Interviewer: How can a nanobody grip a helical surface where charged side chains, which are costly to pull out of water, sit among exposed aromatic rings? That is the problem at this site on a bacterial DUF1330 domain-containing protein.

The target is: MAAYFIVDIEVNDPQMYEEYRKLVGPTLERYGGKFLARGGATETIEGDWRPKRLVMLEFEDADQFKRWYYSPEYSEAREIRFKASSARAILVEGIVEGI

The starting nanobody is: QVQLVESGGGMVQPGGSLRLSCAASGFTIRYSPMSWVRRAPGKGPEWVSTIEGPEGFTYYADSVKGRFTISRDNAKNTLYLQMNSLKPEDTALYYCARGGYPPYDLRLYAHWGQGTQVTVSS

Predicted complex (target, then binder):
Amino acid sequence: MAAYFIVDIEVNDPQMYEEYRKLVGPTLERYGGKFLARGGATETIEGDWRPKRLVMLEFEDADQFKRWYYSPEYSEAREIRFKASSARAILVEGIVEGI
Amino acid sequence: QVQLVESGGGMVQPGGSLRLSCAASGFTIRYSPMSWVRRAPGKGPEWVSTIEGPEGFTYYADSVKGRFTISRDNAKNTLYLQMNSLKPEDTALYYCARGGYPPYDLRLYAHWGQGTQVTVSS
């Protein structure tokens, strides 16, 4: 089942965050992650959730997400993201496609 | 630069307890799989335990399950291994390591400490 990594990011240091952005793309290519949303505009339909910068990634499954998230390459980039921003993030299991 | 420094090893009688510590620097341990791996005399490395994820999910080798407890203090960036009901076969050099996924695949481990010796004998 596909896995979706959803991140609501508040950027505190835009210059350092841009350094992070240059690093993350190659790590996603290596480990099969795909952007579904990358800071696009959001509209609140119900409730009071107001995302700052919403990123959505798709992986083949949760195991593939963990191979990326815990890889040396992404772990290095992630430390920069932690210094440049704060975030709330979840991994959500998708449905079985084509059945 | 990543550093991992183990401490707390020593000599203990069978049935005794020890607590190992591993001070980490150069990265945030909360978001890395952190493991204990041991090497007994004349043997290859054996995975012992891993703690991973922000919620702290724990995994143990069958040989230590129920006797050893892995934990961490994220504020101090420090990993621990509480070892109870120690047996002579637990005698080994114990390493702290930063792992990958899956956590028992030691080929994926990027950073290792120097190890701390645990000796269980009468």

Designer: Every structure here is predicted, and every binding outcome is inferred from those models, never measured. Numbering is sequential along each chain, not by an antibody scheme. The target site spans Asp63 to Phe82, and every residue I name outside that range is the binder's.

Interviewer: What does A110F do in CDR3?

Designer: Ala110 only grazes the target's Pro72. With phenylalanine, predicted binding is much stronger, and this variant becomes the parent sequence. The ring lies against Pro72 and Ser75, probably covering surface that a methyl group cannot reach, although Gly53 loses its backbone hydrogen bond to target Tyr70.

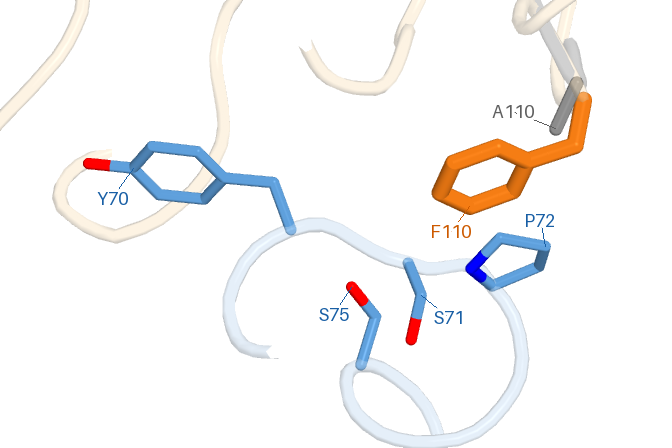
A110F is shown with the old side chain gray, the new one orange, and target Tyr70, Ser71, Pro72 and Ser75 blue. Throughout, dashed lines are the polar contacts of just the one model drawn; a bond that most other predictions lack is treated as absent in the text.

Interviewer: And I29F+F57T?

Designer: Neither Ile29 in CDR1 nor Phe57 in CDR2 keeps a steady hold on the target. The pair is superior by the score and is carried forward. The new residues make no lasting contact either, while Phe27 loses its packing against Glu79 and Tyr31 its backbone hydrogen bond to Arg78. The contacts do not explain the gain.

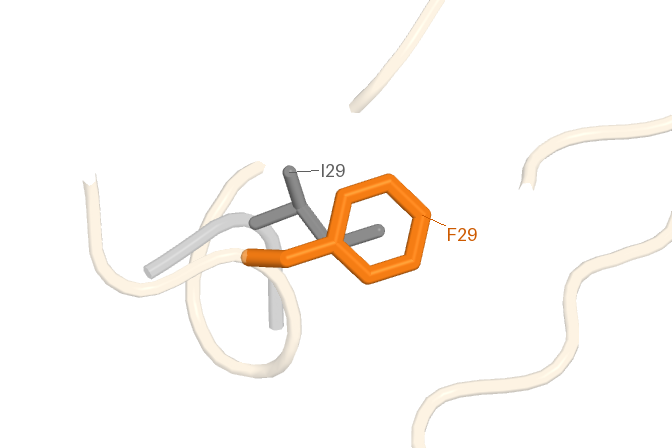
I29F is shown, with no target residue near enough to draw.

Interviewer: What about F27V+T28D in CDR1?

Designer: Phe27 now just brushes target Glu79, whereas Thr28 hydrogen-bonds to it through backbone and side chain and rests against Phe82. Predicted affinity decreases. Both new residues merely skim Glu79, and gains elsewhere, including hydrogen bonds to Arg78, do not compensate. Aspartate may be repelled by the glutamate.

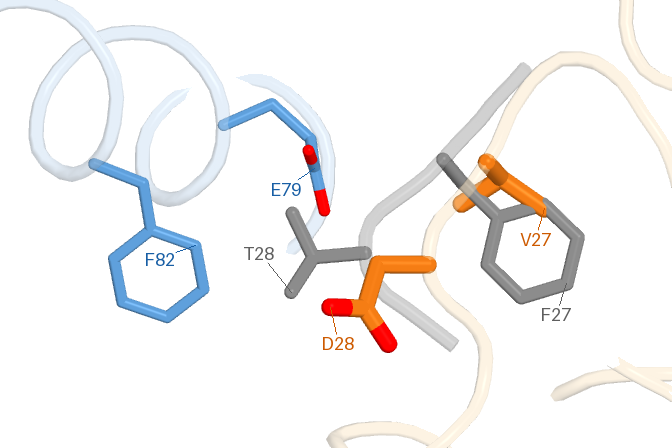
F27V+T28D is shown with target Glu79 and Phe82.

Interviewer: How does P33L+E52M fare?

Designer: Pro33 in CDR1 sits against target Tyr70, and Glu52 in CDR2 forms a salt bridge with Lys66. The modelled interaction gets stronger, so both substitutions join the parent sequence. Leu33 and Met52 both meet Tyr70, Met52 also lies along Lys66, and Arg98 gains a salt bridge to Glu79. Nonpolar packing plausibly outweighs the lost charge pair, though neither substitution can be credited alone.

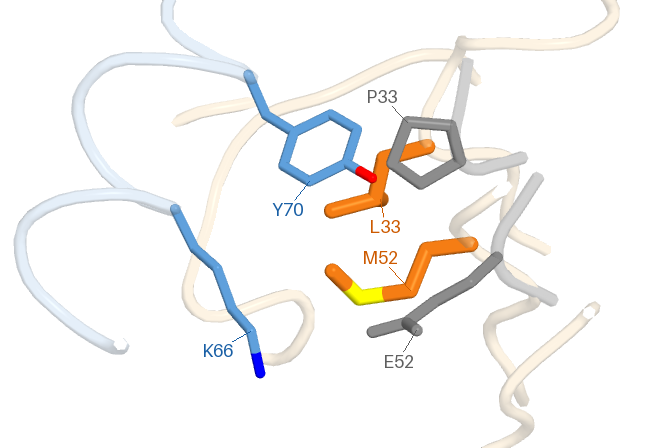
P33L+E52M is shown with target Lys66 and Tyr70.

Interviewer: And M52Y+G99W?

Designer: Met52 contacts Lys66 and Tyr70, while Gly99 in CDR3 hardly reaches Tyr70. The calculation strongly disfavors this variant. Tyr52 keeps Tyr70 but loses Lys66, and Trp99 adds bulk with little contact. Either could be responsible.

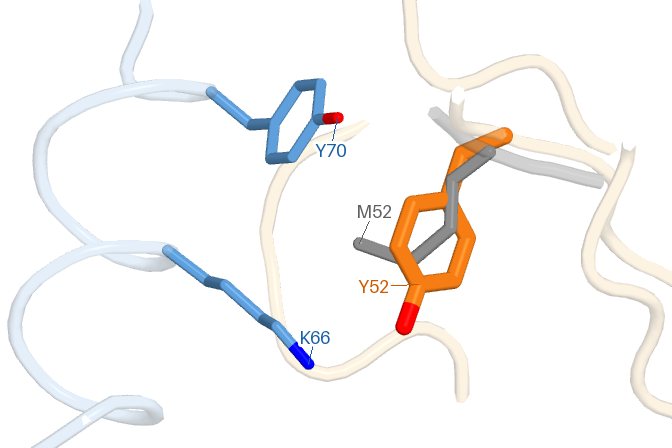
M52Y is shown with target Lys66 and Tyr70.

Interviewer: What happens with G100S+Y101D in CDR3?

Designer: Gly100 grazes Tyr70. Tyr101 hydrogen-bonds to target Asp63 and nestles against Asp63, Lys66 and Arg67. Predicted binding is far weaker, and no reliable binding arrangement emerges. Replacing the ring with a negative charge near Asp63 is a possible cause.

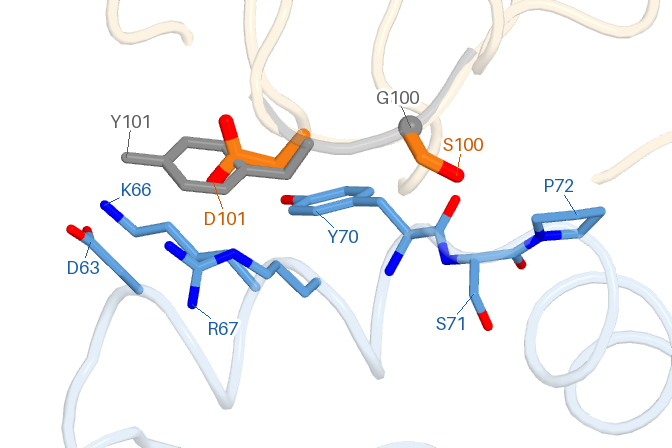
G100S+Y101D is overlaid on the parent's pose, near target Asp63, Lys66, Arg67 and Tyr70.

Interviewer: What about G99W alone?

Designer: Replacing that glycine, with its faint Tyr70 contact, is far inferior by the score. Tryptophan still scarcely meets Tyr70, so the loop may need glycine's small size or flexibility. This substitution could account for the M52Y+G99W result by itself.

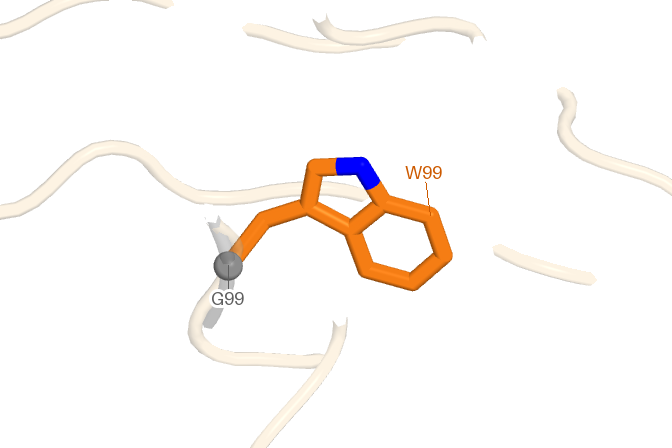
G99W is shown, with no target residue close enough to include.

Interviewer: And T28N+G100R?

Designer: Thr28 engages Glu79 and Phe82, and Gly100 lies at the edge of Tyr70. Predicted affinity decreases sharply. Asn28 still hydrogen-bonds to Glu79 but loses the backbone bond and Phe82. Arg100 settles against Pro72, while Phe110 loses that contact and Arg98 its salt bridge. The new arginine may be displacing Phe110.

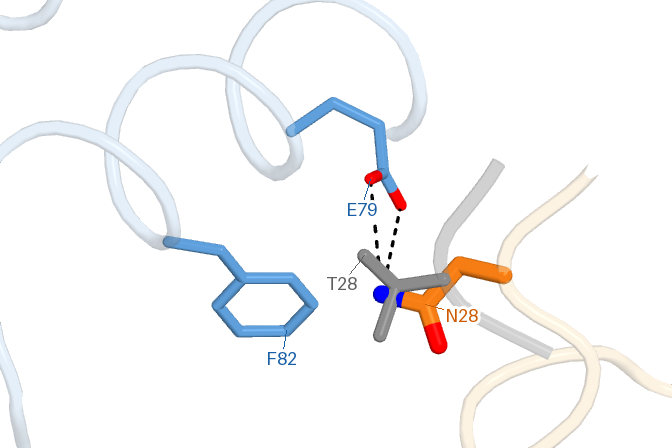
T28N is shown with target Glu79 and Phe82.

Interviewer: How about S32Y+F110D?

Designer: Ser32 in CDR1 lightly touches target Tyr70 and Arg78, and Phe110 covers Pro72 and Ser75. The modelled interaction gets much weaker. Tyr32 reaches Ser75 and hydrogen-bonds to Glu79, but Asp110 hardly meets Pro72, and the Arg98 salt bridge disappears. A small charged group probably covers proline poorly.

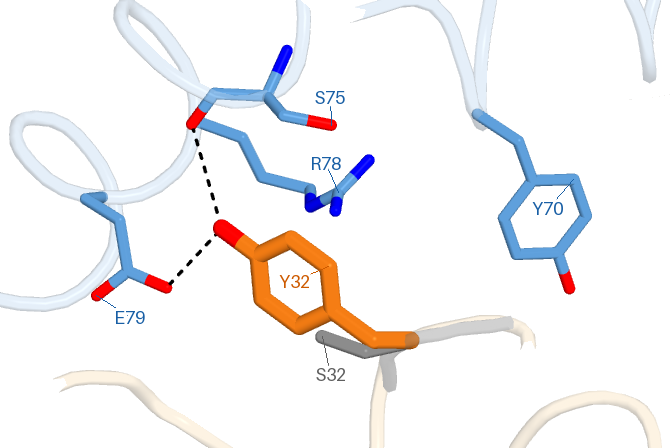
S32Y is shown with target Tyr70, Ser75, Arg78 and Glu79.

Interviewer: And P54I+F110D?

Designer: Pro54 in CDR2 has no stable target contact, unlike Phe110 on Pro72 and Ser75. This variant is heavily disfavored by the calculation and cannot be placed with confidence. The shared F110D is a suspect, though losing proline could also alter CDR2.

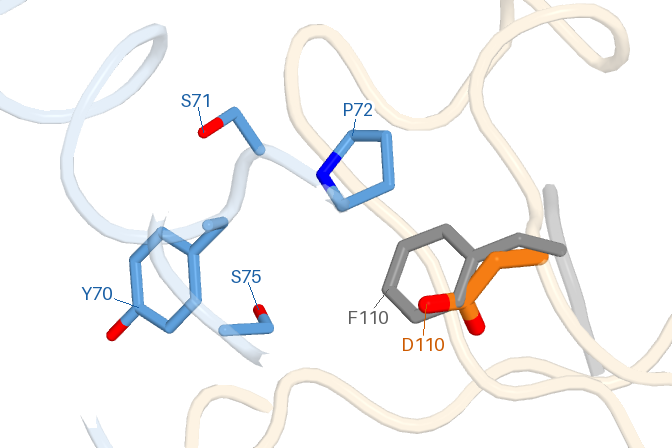
F110D is overlaid on the parent's pose, near target Tyr70, Ser71, Pro72 and Ser75.

Interviewer: What does S32Y do by itself?

Designer: Serine offers only those light touches on Tyr70 and Arg78. With tyrosine, predicted binding is weaker. Tyr32 lies against Ser75, Arg78 and Glu79 and hydrogen-bonds to the charged pair, but apparently at the cost of Arg98's salt bridge. The larger drop with S32Y+F110D suggests that F110D does harm of its own.

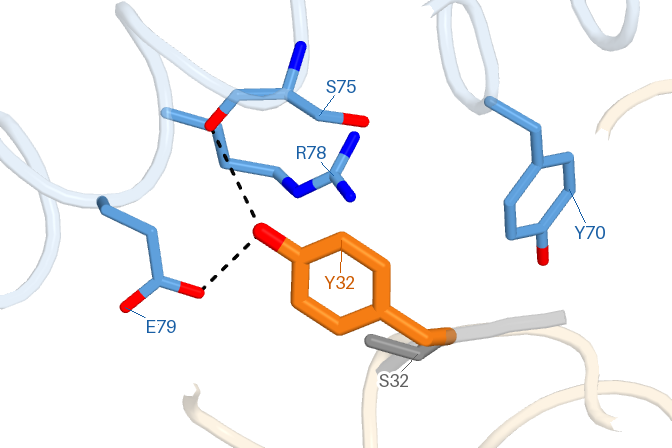
S32Y is shown beside target Tyr70, Ser75, Arg78 and Glu79.

Interviewer: What about Y31L+Y101W?

Designer: Tyr31 in CDR1 leans on target Phe82, and Tyr101 spans Asp63, Lys66 and Arg67. By the score, the variant is far inferior. Leu31 makes only glancing contacts. Trp101 retains Lys66, Arg67 and the hydrogen bond, but no longer packs against Asp63. Poorer packing at either position could contribute.

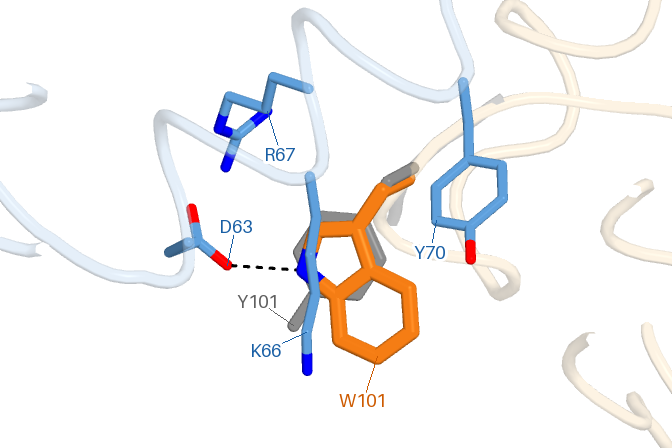
Y101W is shown with target Asp63, Lys66, Arg67 and Tyr70.

Interviewer: And S32G+L33V?

Designer: Ser32 skims Tyr70 and Arg78, while Leu33 presses on Tyr70. Predicted affinity decreases. Val33 still meets Tyr70, but Gly32 has no steady contact and Arg98's salt bridge is lost. The smaller residues may support the neighboring loops less well.

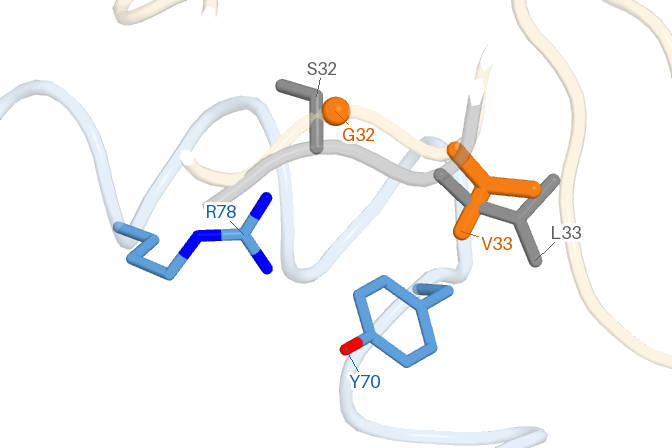
S32G+L33V is shown with target Tyr70 and Arg78.

Interviewer: How does Y101V fare?

Designer: It removes the ring that contacts Asp63, Lys66 and Arg67, and the modelled interaction gets far weaker. Valine keeps only Arg67. It cannot offer the side-chain hydrogen bond and seems too short to span the patch.

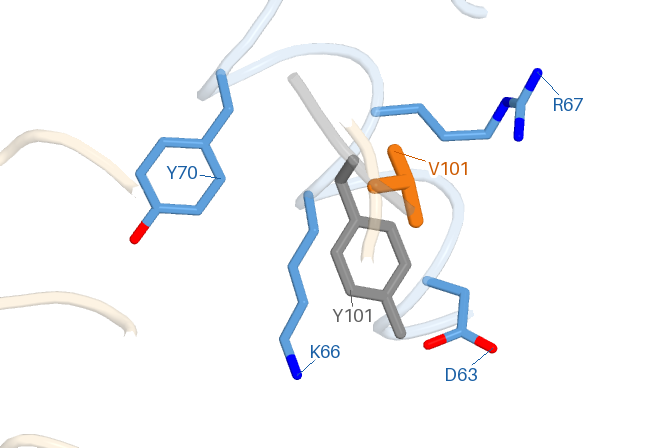
Y101V is shown with target Asp63, Lys66, Arg67 and Tyr70.

Interviewer: And T28N+Y101W?

Designer: Thr28 bonds to target Glu79 and Tyr101 to Asp63, at opposite ends of the site. The calculation disfavors the pair. Asn28 keeps the backbone bond and Phe82 but loses the side-chain bond, and Trp101 again gives up packing against Asp63. The drop is smaller than with Y31L+Y101W, which hints that Tyr31 matters.

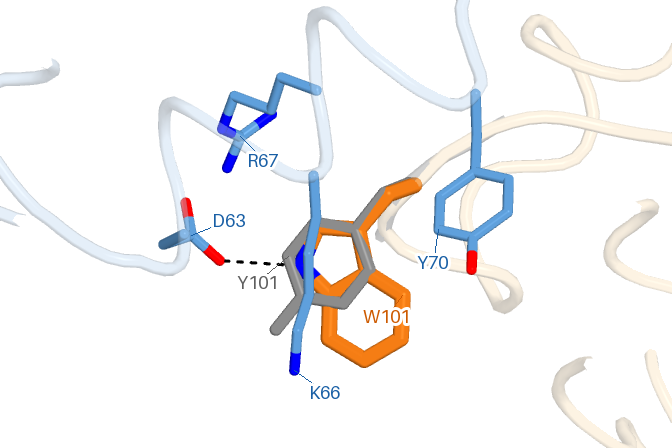
Y101W is shown beside target Asp63, Lys66, Arg67 and Tyr70.

Interviewer: What about Y101E?

Designer: Tyrosine there touches both the acidic Asp63 and the basic Lys66 and Arg67. With glutamate, predicted affinity decreases greatly, and the model finds no dependable placement. The nearby positive charges apparently cannot make up for the missing ring and hydroxyl.

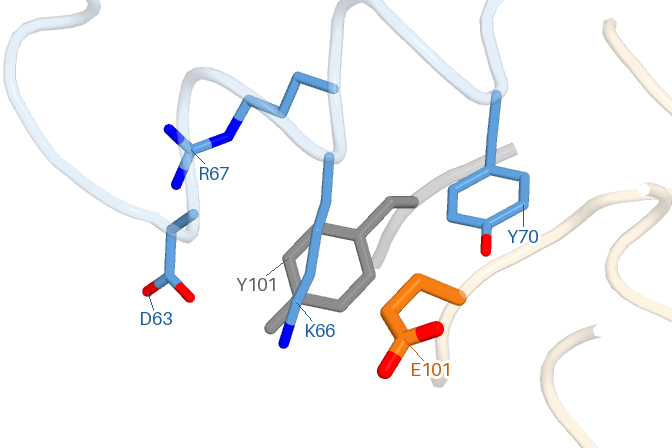
Y101E is overlaid on the parent's pose, near target Asp63, Lys66, Arg67 and Tyr70.

Interviewer: And Y101Q?

Designer: The same tyrosine contacts are at stake. Predicted binding is much weaker, again with an uncertain placement. Glutamine is neutral and can donate hydrogen bonds, so lost ring packing looks like a better common explanation than charge repulsion alone.

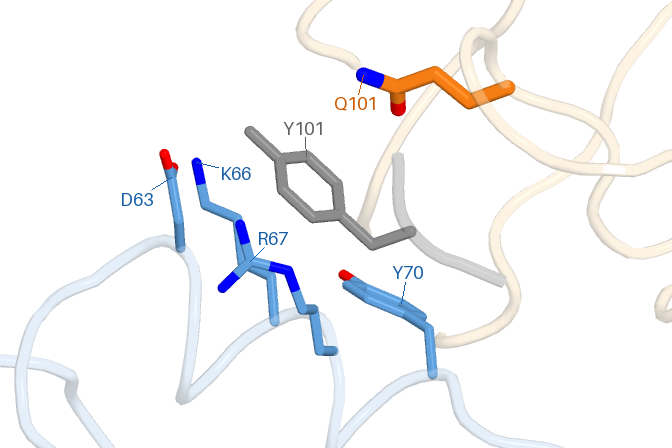
Y101Q is overlaid on the parent's pose, near target Asp63, Lys66, Arg67 and Tyr70.

Interviewer: What does G53I do in CDR2?

Designer: In the current parent sequence, Gly53 again makes its backbone hydrogen bond to target Tyr70. The variant is inferior by the score. Ile53 loses the bond and only brushes Tyr70, perhaps because its branched side chain shifts the backbone.

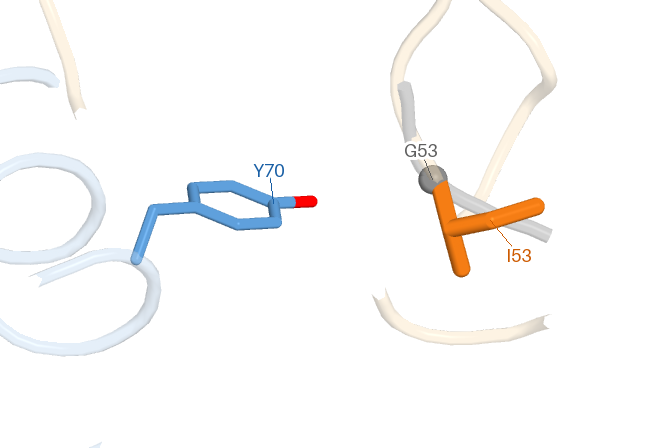
G53I is shown with target Tyr70.

Interviewer: Which variant ranks highest overall?

Designer: The one carrying I29F+P33L+E52M+F57T+A110F. Its predicted binding is far stronger than the starting nanobody's, and its interface is modelled with confidence.

Its sequence is: QVQLVESGGGMVQPGGSLRLSCAASGFTFRYSLMSWVRRAPGKGPEWVSTIMGPEGTTYYADSVKGRFTISRDNAKNTLYLQMNSLKPEDTALYYCARGGYPPYDLRLYFHWGQGTQVTVSS

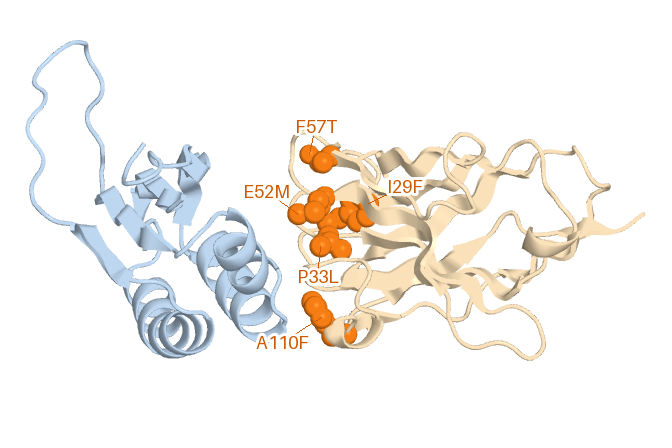
The final complex is shown with the target pale blue, the binder pale orange, and side chains that differ from the start as orange spheres.

Interviewer: So what does this target want from a binder?

Designer: The predictions favor aromatic rings in CDR3: tyrosine at 101, lying against Lys66 and Arg67 while bonding to Asp63, and phenylalanine at 110 over Pro72 and Ser75. Around target Tyr70, they favor nonpolar Leu33 and Met52 together, with Gly53 supplying a backbone hydrogen bond. At the other end, Thr28 and Tyr31 meet Phe82, while Thr28 hydrogen-bonds to Glu79 and Arg98 pairs with it despite the like charge of nearby Arg78.

They disfavor bulk at 32 and 99, aspartate at 110, and every variant that replaces Tyr101. Changes at 28, 31 and 100 also look risky, though that evidence comes only from paired substitutions. In these models, extra contacts tend not to help when they displace the interactions already in place.